Scientist: The target is an ArsR family transcriptional regulator from Mesorhizobium: MVSYVRQRLAEIQADPALRRRPAKPLSFQKQAVVVAKFLAALAHEKRLLTCIHLMDGERTVTDLLARVGGTQHSLSQHLGMLVEMGIVESRAEGRWRYYSCKSEAAKDVIRVLDLLARNNALPAPPSGALERP

The starting binder is an antibody Fv: VH: QITLKESGPTLVKPTQTLTLTCTVSGFSLTDYGVNWIRQPPGKALEWLGVIMKLDGKHYNAAFMSRLTITKDNSKNQVVLTMNNMDPVDTATYYCARQEGLFPLGYFAYWGQGTLVTVSS VL: DIQMTQSPSSLSASVGDRVTITCKASQDVLNFFAWYQQKPGKAPKLLIYDASTRATGVPDRFSGSGYGTDFTFTISSLQPEDIATYFCQQTRRLPLTFGQGTKLEIK

Predicted starting complex, target first:
């Protein structure tokens, strides 16, 4: 997993079609800003859990609240952040609003993190971080 | 001793509805989803769909109009229903445990499979 | 849908030979890729996941490599019990799709 980012970058550089496109790749600094904003959107336990539940299937705010916890106000703020970043989308059906995971990049990243966590391959967090009920 | 076992009719007539049951043991359907995958004789495996631990359902678009997957957590059963069967649907049908929280990935645990023949 | 194309469709090799099977995905699948063994009348058995990780209990003569669209499965020293059909799977996108298989025989 760690080396695939290097392989992907090399594939982009080696592909004549990608290098010949009118739009230029972002500068290294601008790429880092984009990646950091994307990661920041996912960097909250409630937002991660929300995405995980939405990868299982689409959910209403009421259903997500029952599964993720917290207050409806705070969950709505988290959903707003995820929608703003294009990670999550919503549709209306009657009086209900259903949310679903839209971003293929988010699905890829969360799947990798889940695998690493299940295999105890993530660094140990600071003391007390895992002691949630 | 994680097990999955497919059961149901082995012979179905064209236009009839196929109903197969996957009975699981050694794990809970509240913890893992179950996929249905089929293999026509001598051909590649085809993924049909999955029902996830939290009841999310995902179907292969090629079968979506006639495919339904349901489950009963208390009975440890997942049920595949496929309408309007045709001789081209003759295949061995497998259920397989969904690993992880996502409707994607590989399959480490399979049922033994059940051959369903569709003919007059 | 992501199409999976295996090569060759069948092959014959002697005990002790190095065997190589390839699989090509029609779209980039990163390392989200698996290999299976299937013996006649049996369910598939997972051998390799994430392109190169051996599943629990799989002998180390089985290996996988690749990234993106081109993947390779190798048996370093063929054993008599390795007679089977081998096939690949992309695990990145729905619908999950499988290669058509490579039938391996001992000559």
């Amino acid at each position: 997993m760690v080396s695939y980012v290097r392989q992907r970058l090399a594939e982009i550089q080696a592909d004549p079609a990608l290098r010949r496109r009118p739009a230029k790749p972002l500068s290294f600094q601008k790429q880092a800003v984009v990646v950091a904003k994307f990661l920041a959107a996912l960097a909250h336990e409630k937002r991660l859990l929300t995405c995980i539940h939405l990868m299982d299937g689409e959910r209403t705010v009421t259903d997500l609240l029952a599964r993720v916890g917290g207050t409806q106000h705070s969950l709505s703020q988290h959903l707003g952040m995820l929608v703003e970043m294009g990670i999550v989308e919503s549709r209306a059906e009657g009086r209900w609003r259903y949310y679903s995971c839209k971003s293929e990049a988010a699905k890829d990243v969360i799947r990798v993190l889940d695998l690493l966590a299940r295999n105890n391959a993530l660094p140990a967090p600071p003391s007390g971080a895992l002691e949630r009920p | 001793q994680i097990t999955l076992k497919e059961s149901g009719p082995t012979l179905v007539k064209p236009t009839q509805t196929l109903t197969l049951t996957c009975t699981v043991s050694g794990f809970s359907l509240t913890d893992y989803g179950v996929n249905w995958i089929r293999q026509p004789p001598g051909k590649a495996l085809e993924w049909l769909g999955v029902i996830m631990k939290l009841d999310g359902k995902h179907y292969n678009a090629a079968f979506m109009s006639r495919l339904t997957i349901t489950k009963d957590n208390s009975k440890n059963q997942v049920v595949l229903t496929m309408n309007n069967m045709d001789p081209v649907d003759t295949a061995t049908y497998y259920c397989a445990r969904q690993e992880g929280l996502f409707p994607l990935g590989y399959f480490a645990y399979w049922g033994q499979g059940t051959l369903v023949t569709v003919s007059s | 849908d992501i199409q999976m194309t295996q090569s060759p469709s069948s092959l014959s090799a002697s005990v002790g030979d190095r065997v190589t099977i390839t699989c090509k995905a029609s779209q980039d699948v990163l390392n989200f890729f698996a290999w299976y063994q299937q013996k006649p009348g049996k369910a598939p058995k997972l051998l390799i996941y994430d392109a190169s990780t051996r599943a629990t209990g799989v002998p180390d003569r089985f290996s996988g490599s690749g990234y993106g669209t081109d993947f390779t499965f190798t048996i370093s020293s063929l054993q008599p019990e390795d007679i089977a059909t081998y096939f690949c799977q992309q695990t990145r996108r729905l619908p999950l799709t499988f290669g058509q298989g490579t039938k391996l025989e001992i000559k």

What is the site like?

Colleague: It is mostly helical. One stretch of the target offers I52, M55 and D56, followed by a loop carrying G57 and R59. Another runs from E104 to N119, mixing charged residues such as D108 and R111 with nonpolar I110, V112 and L115. VH meets the first stretch and reaches across to the second, where VL sits. Numbering is sequential along each chain. All the structures and binding effects here come from computation, with nothing measured.

Scientist: What does M to K at position 52 of VH, in CDR-H2, do?

Colleague: Predicted affinity is far lower than for the start, which remains the running best. The methionine rests against target D56. Lysine might seem a natural partner for that aspartate, but the variant cannot be placed reliably, so there are no new contacts to explain the drop.

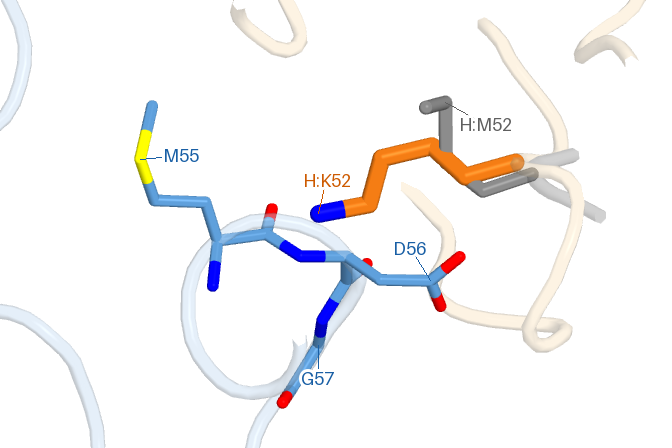
M to K at VH position 52, overlaid on the earlier pose near target M55, D56 and G57, with the old side chain gray, the new one orange and the target's residues blue. Dashes in these pictures mark polar contacts in a single prediction; the discussion ignores those that don't recur across predictions.

Scientist: And T to N at position 91 of VL, in CDR-L3?

Colleague: That is computed to be favorable, and it becomes the running best. Threonine hydrogen bonds to target R111 through both backbone and side chain, while asparagine keeps only the backbone bond. However, VH L104 now packs against R111 and bonds to it through the backbone, and VL L30 meets target D108. The benefit may come from these neighbours settling in.

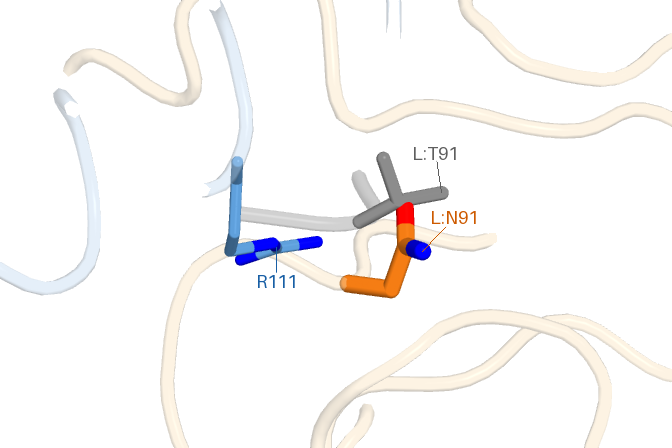
T to N at VL position 91, with target R111.

Scientist: How does F to D at position 102 of VH, in CDR-H3, compare?

Colleague: Its predicted affinity is lower, so phenylalanine stays. The ring lies against target I52, M55, I110 and R111. Aspartate keeps M55 and R111 and forms a salt bridge with the latter, but gives up the isoleucines, and VL R92 loses a backbone bond to R111. The salt bridge probably doesn't repay the cost of putting a charge in a largely nonpolar patch.

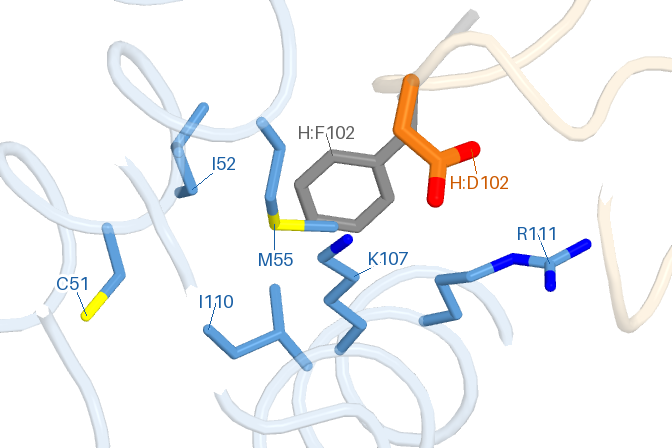
F to D at VH position 102, among target I52, M55, I110 and R111.

Scientist: Take L to E at position 54 of VH, together with D to Y at position 28 and N to W at position 31 of VL.

Colleague: The combination is computed to be strongly unfavorable and is dropped. In the running best, VH L54 in CDR-H2 lies against target H53, D56, R59 and R67, with backbone bonds to D56 and R59. In CDR-L1, VL D28 has no stable partner and VL N31 only grazes target L115. The candidate has no dependable pose, and no single substitution can be blamed.

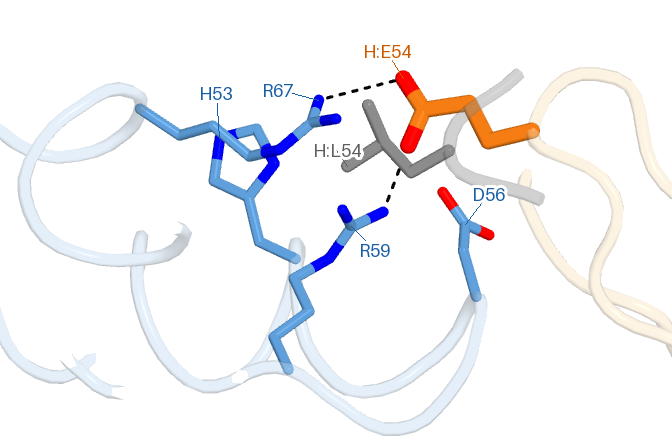
L to E at VH position 54, with target H53, D56, R59 and R67.

Scientist: What about N to V at position 31 of VL, alone?

Colleague: Predicted affinity is higher, making this the running best. Valine, like asparagine, only brushes target L115, and the backbone bond from VL R92 to target R111 disappears. The contacts don't explain the gain.

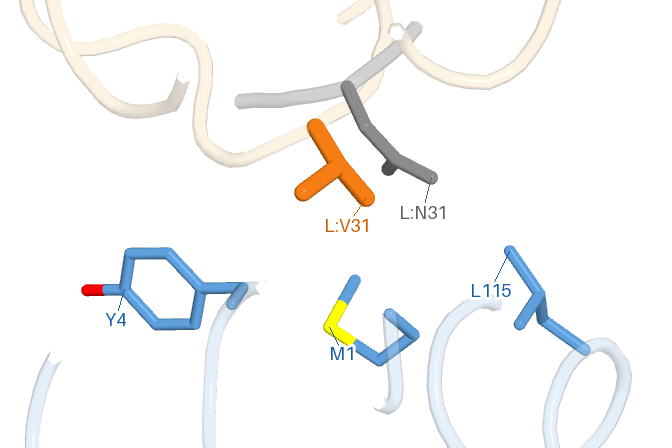
N to V at VL position 31, with target M1, Y4 and L115.

Scientist: Back in CDR-H3, what happens with F to Q at position 102 of VH?

Colleague: The candidate has much lower predicted affinity and is set aside. Glutamine trades the ring's packing on target I52, M55, I110 and R111 for a hydrogen bond to target D56, and the binder shifts. VH L101 gains contact with target R111 and VL F32 with target V112, but VH H58 loses its bond to the D56 backbone and VH L104 its bond to R111. As with aspartate, a polar side chain seems poorly suited here.

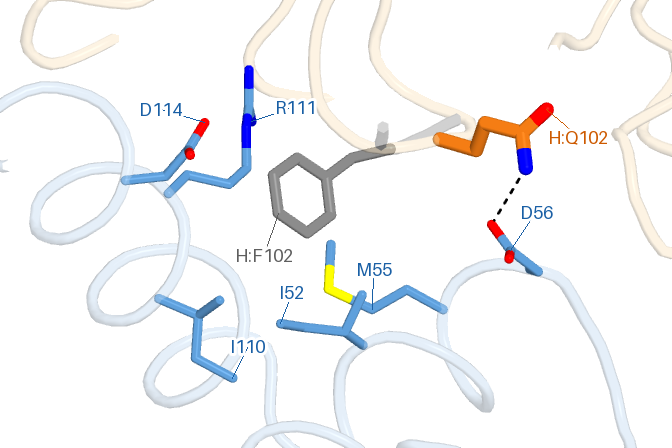
F to Q at VH position 102, with target I52, M55, D56, I110 and R111.

Scientist: And R to G at position 93 of VL, in CDR-L3?

Colleague: It is computed to be highly unfavorable, so arginine is retained. That side chain lies along target E104 and forms salt bridges with E104 and D108, whereas glycine makes no lasting contact. This acidic part of the helix appears to want a long, positively charged partner.

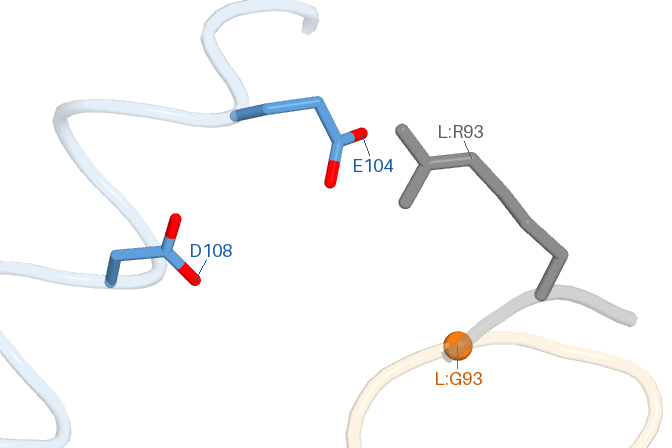
R to G at VL position 93, with target E104 and D108.

Scientist: Another candidate combines L to H at position 54 and L to Y at position 104 of VH with V to P at position 31 of VL. How does it fare?

Colleague: Predicted affinity is higher, and all three enter the running best. VH H54 keeps the backbone bonds to target D56 and R59 and, though it no longer packs against R59, adds a hydrogen bond to target R67, which leucine's side chain cannot make. VH Y104 loses the backbone bond to target R111 but spans both R111 and M55. VL P31 still just skims target L115, and VL R92 regains its bond to R111. The added bonding or broader packing could be responsible, but the credit belongs to the set.

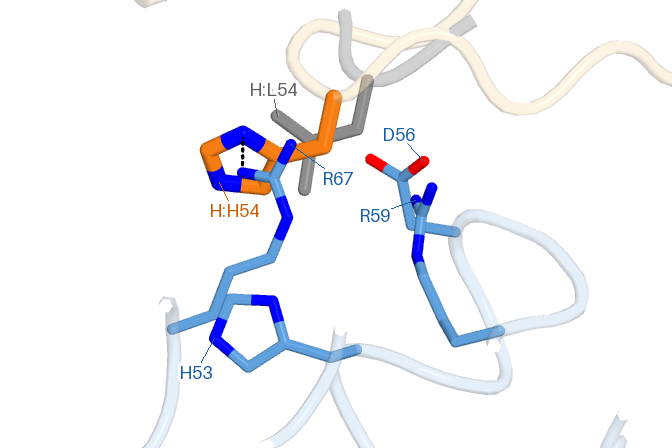
L to H at VH position 54, with target H53, D56, R59 and R67.

Scientist: What comes of F to T at position 32 of VL, in CDR-L1?

Colleague: Far lower predicted affinity, leaving the running best unchanged. Phenylalanine covers target R111 and V112, and with threonine no trustworthy pose emerges. A small polar side chain plausibly cannot replace a broad ring lying against arginine and valine.

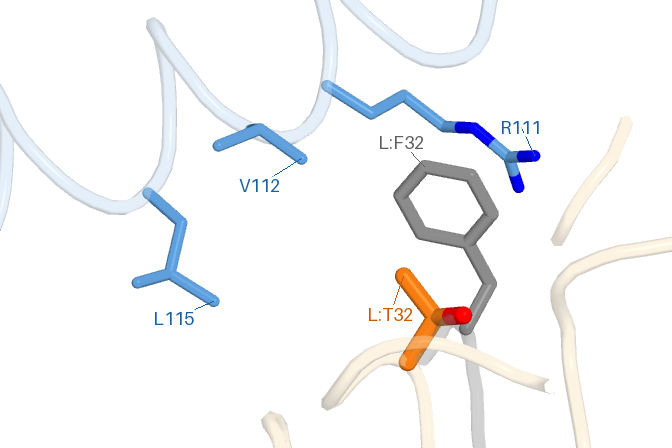
F to T at VL position 32, with target R111, V112 and L115.

Scientist: How about G to A at position 56 of VH, in CDR-H2?

Colleague: That substitution is computed to be very unfavorable, and glycine stays. Its backbone bonds to target D56, while alanine hardly reaches target D56 and G57. VH H54 also loses its backbone bonds to target D56 and R59, and VH H58 its bond to the backbone of target M55. The extra methyl may crowd the loop or disfavor a backbone shape that glycine allows.

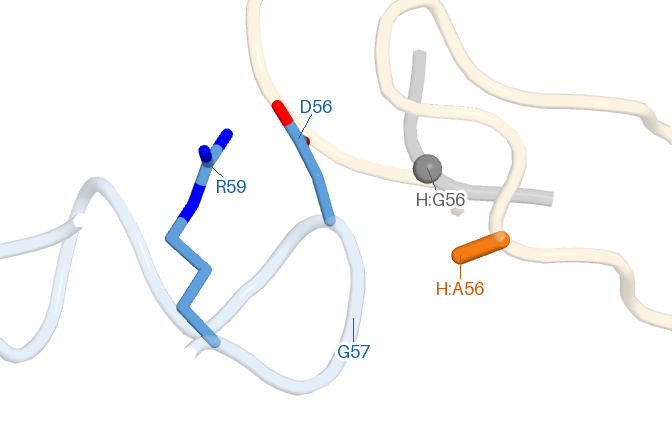
G to A at VH position 56, with target D56, G57 and R59.

Scientist: Consider P to N at position 103 and Y to N at position 104 of VH, plus D to G at position 50 of VL, in CDR-L2.

Colleague: Together they give much lower predicted affinity, so none is kept. Both VH positions stop packing on target M55. Instead, VH N103 bonds to target K107, and VH N104 stays against target R111 and adds a backbone bond. VL G50 loses aspartate's salt bridge to target R118 and most of its contact with target L115. Neighbouring contacts are both gained and lost. The new hydrogen bonds apparently don't make up for the missing packing and charge pairing, though the individual effects can't be separated.

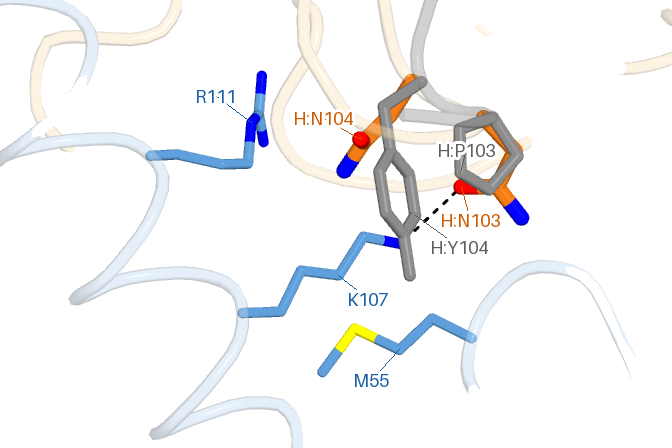
P to N at VH position 103 and Y to N at VH position 104, with target M55, K107 and R111.

Scientist: What does L to K at position 30 of VL, in CDR-L1, do?

Colleague: Predicted affinity is sharply lower, and leucine remains. It packs against target D108, while lysine scarcely meets that residue and forms no salt bridge. A nearby opposite charge seems to be little help when the side chain doesn't settle against it.

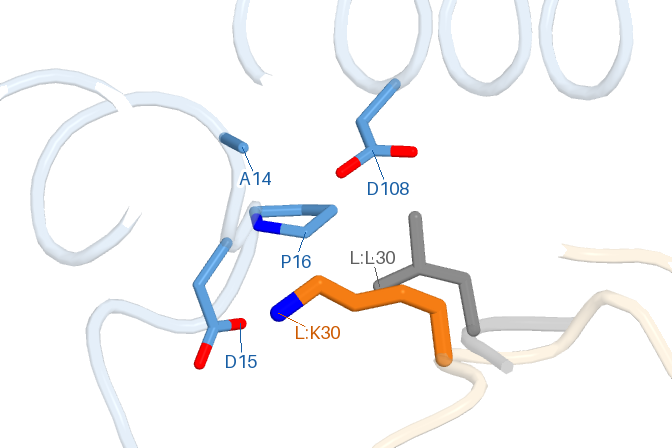
L to K at VL position 30, with target A14, D15, P16 and D108.

Scientist: And M to H at position 52 of VH?

Colleague: Histidine is computed to be strongly unfavorable, so the running best keeps methionine. The contact with target D56 goes, and VH H54 loses its own packing on D56 and its backbone bonds to target D56 and R59. VH F102 picks up D56 and VL P31 picks up target L115, without compensating. Since lysine also fares badly, a flexible, nonpolar side chain may be what seats this loop.

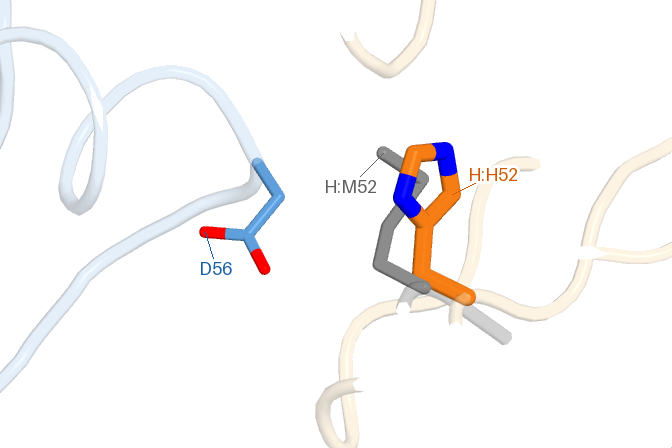
M to H at VH position 52, with target D56.

Scientist: What of K to N at position 53 and Y to H at position 104 of VH, with F to M at position 32 of VL?

Colleague: This candidate's predicted affinity is far lower, and it is not carried forward. Beforehand, VH K53 in CDR-H2 only grazes target D56, VH Y104 rests on target M55 and R111, and VL F32 on target R111 and V112. The variant's placement is too uncertain to read. Changing both rings around R111 may be costly, but neither is isolated here.

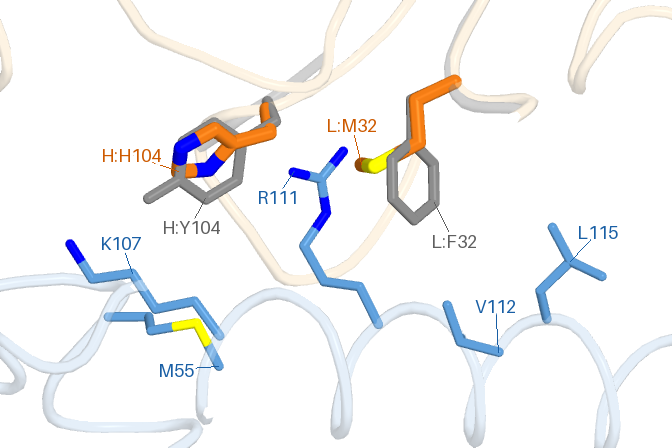
Y to H at VH position 104 and F to M at VL position 32, overlaid on the earlier pose with target M55, K107, R111, V112 and L115.

Scientist: How does F to G at position 102 of VH turn out?

Colleague: It is computed to be favorable and becomes the running best. The ring's contacts with target I52, M55, I110, R111 and D114 shrink to a faint touch on M55. Meanwhile VH L101 gains target D114, VH Y104 gains target K107, and VL P31 closes on target L115. Glycine may let its neighbours fit better without introducing the polar group that aspartate and glutamine bring, although those two belong to earlier backgrounds.

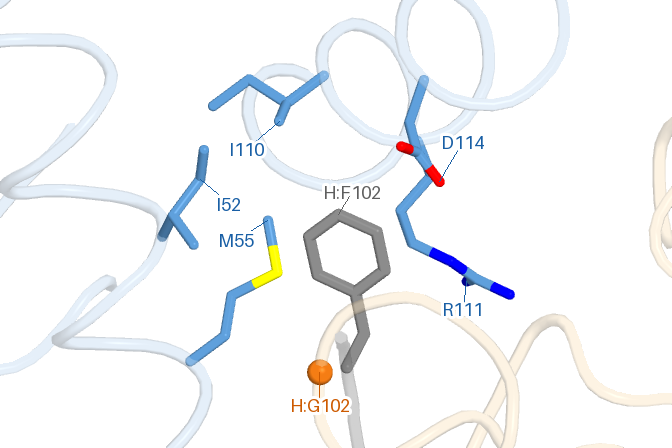
F to G at VH position 102, with target I52, M55, I110, R111 and D114.

Scientist: Which design ranks highest overall?

Colleague: That one, with predicted affinity far higher than the start and a confidently modelled interface. It carries VH H54, G102 and Y104, and VL P31 and N91: VH: QITLKESGPTLVKPTQTLTLTCTVSGFSLTDYGVNWIRQPPGKALEWLGVIMKHDGKHYNAAFMSRLTITKDNSKNQVVLTMNNMDPVDTATYYCARQEGLGPYGYFAYWGQGTLVTVSS VL: DIQMTQSPSSLSASVGDRVTITCKASQDVLPFFAWYQQKPGKAPKLLIYDASTRATGVPDRFSGSGYGTDFTFTISSLQPEDIATYFCQQNRRLPLTFGQGTKLEIK

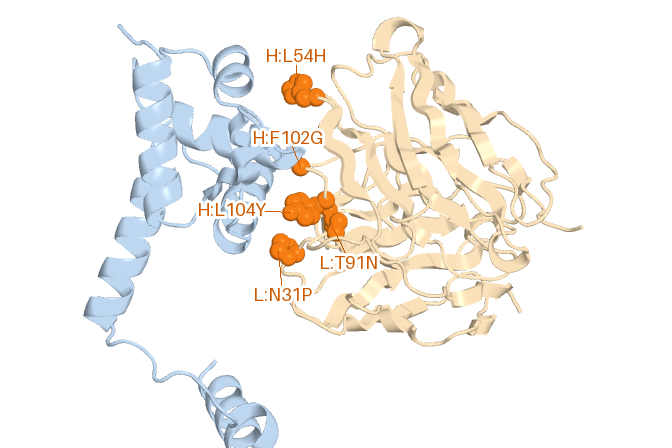
The whole final complex, with the target pale blue, the binder pale orange and side chains that differ from the start as orange spheres.

Scientist: So what does this target want from a binder?

Colleague: Around target D56 and R59, the predictions favor a closely seated CDR-H2: methionine at VH 52, glycine at VH 56, and hydrogen bonds from the VH H54 backbone and VH H58. Around target R111, they favor nonpolar and aromatic packing from VH L101, VH Y104 and VL F32, with backbone bonds from VL N91 and R92. VH H54, VH Y104 and VL P31 are supported only as a group. At VH 102, glycine ranks above phenylalanine, with VH L101 covering target I52 and I110.

Target E104 and D108 are best served by arginine at VL 93, with leucine at VL 30 packing alongside. VL D50 pairs with target R118, though its separate worth is untested. The predictions disfavor aspartate or glutamine at VH 102, even a methyl at VH 56, shrinking VL F32 or R93, and swapping a packing side chain for lysine merely because an aspartate is close.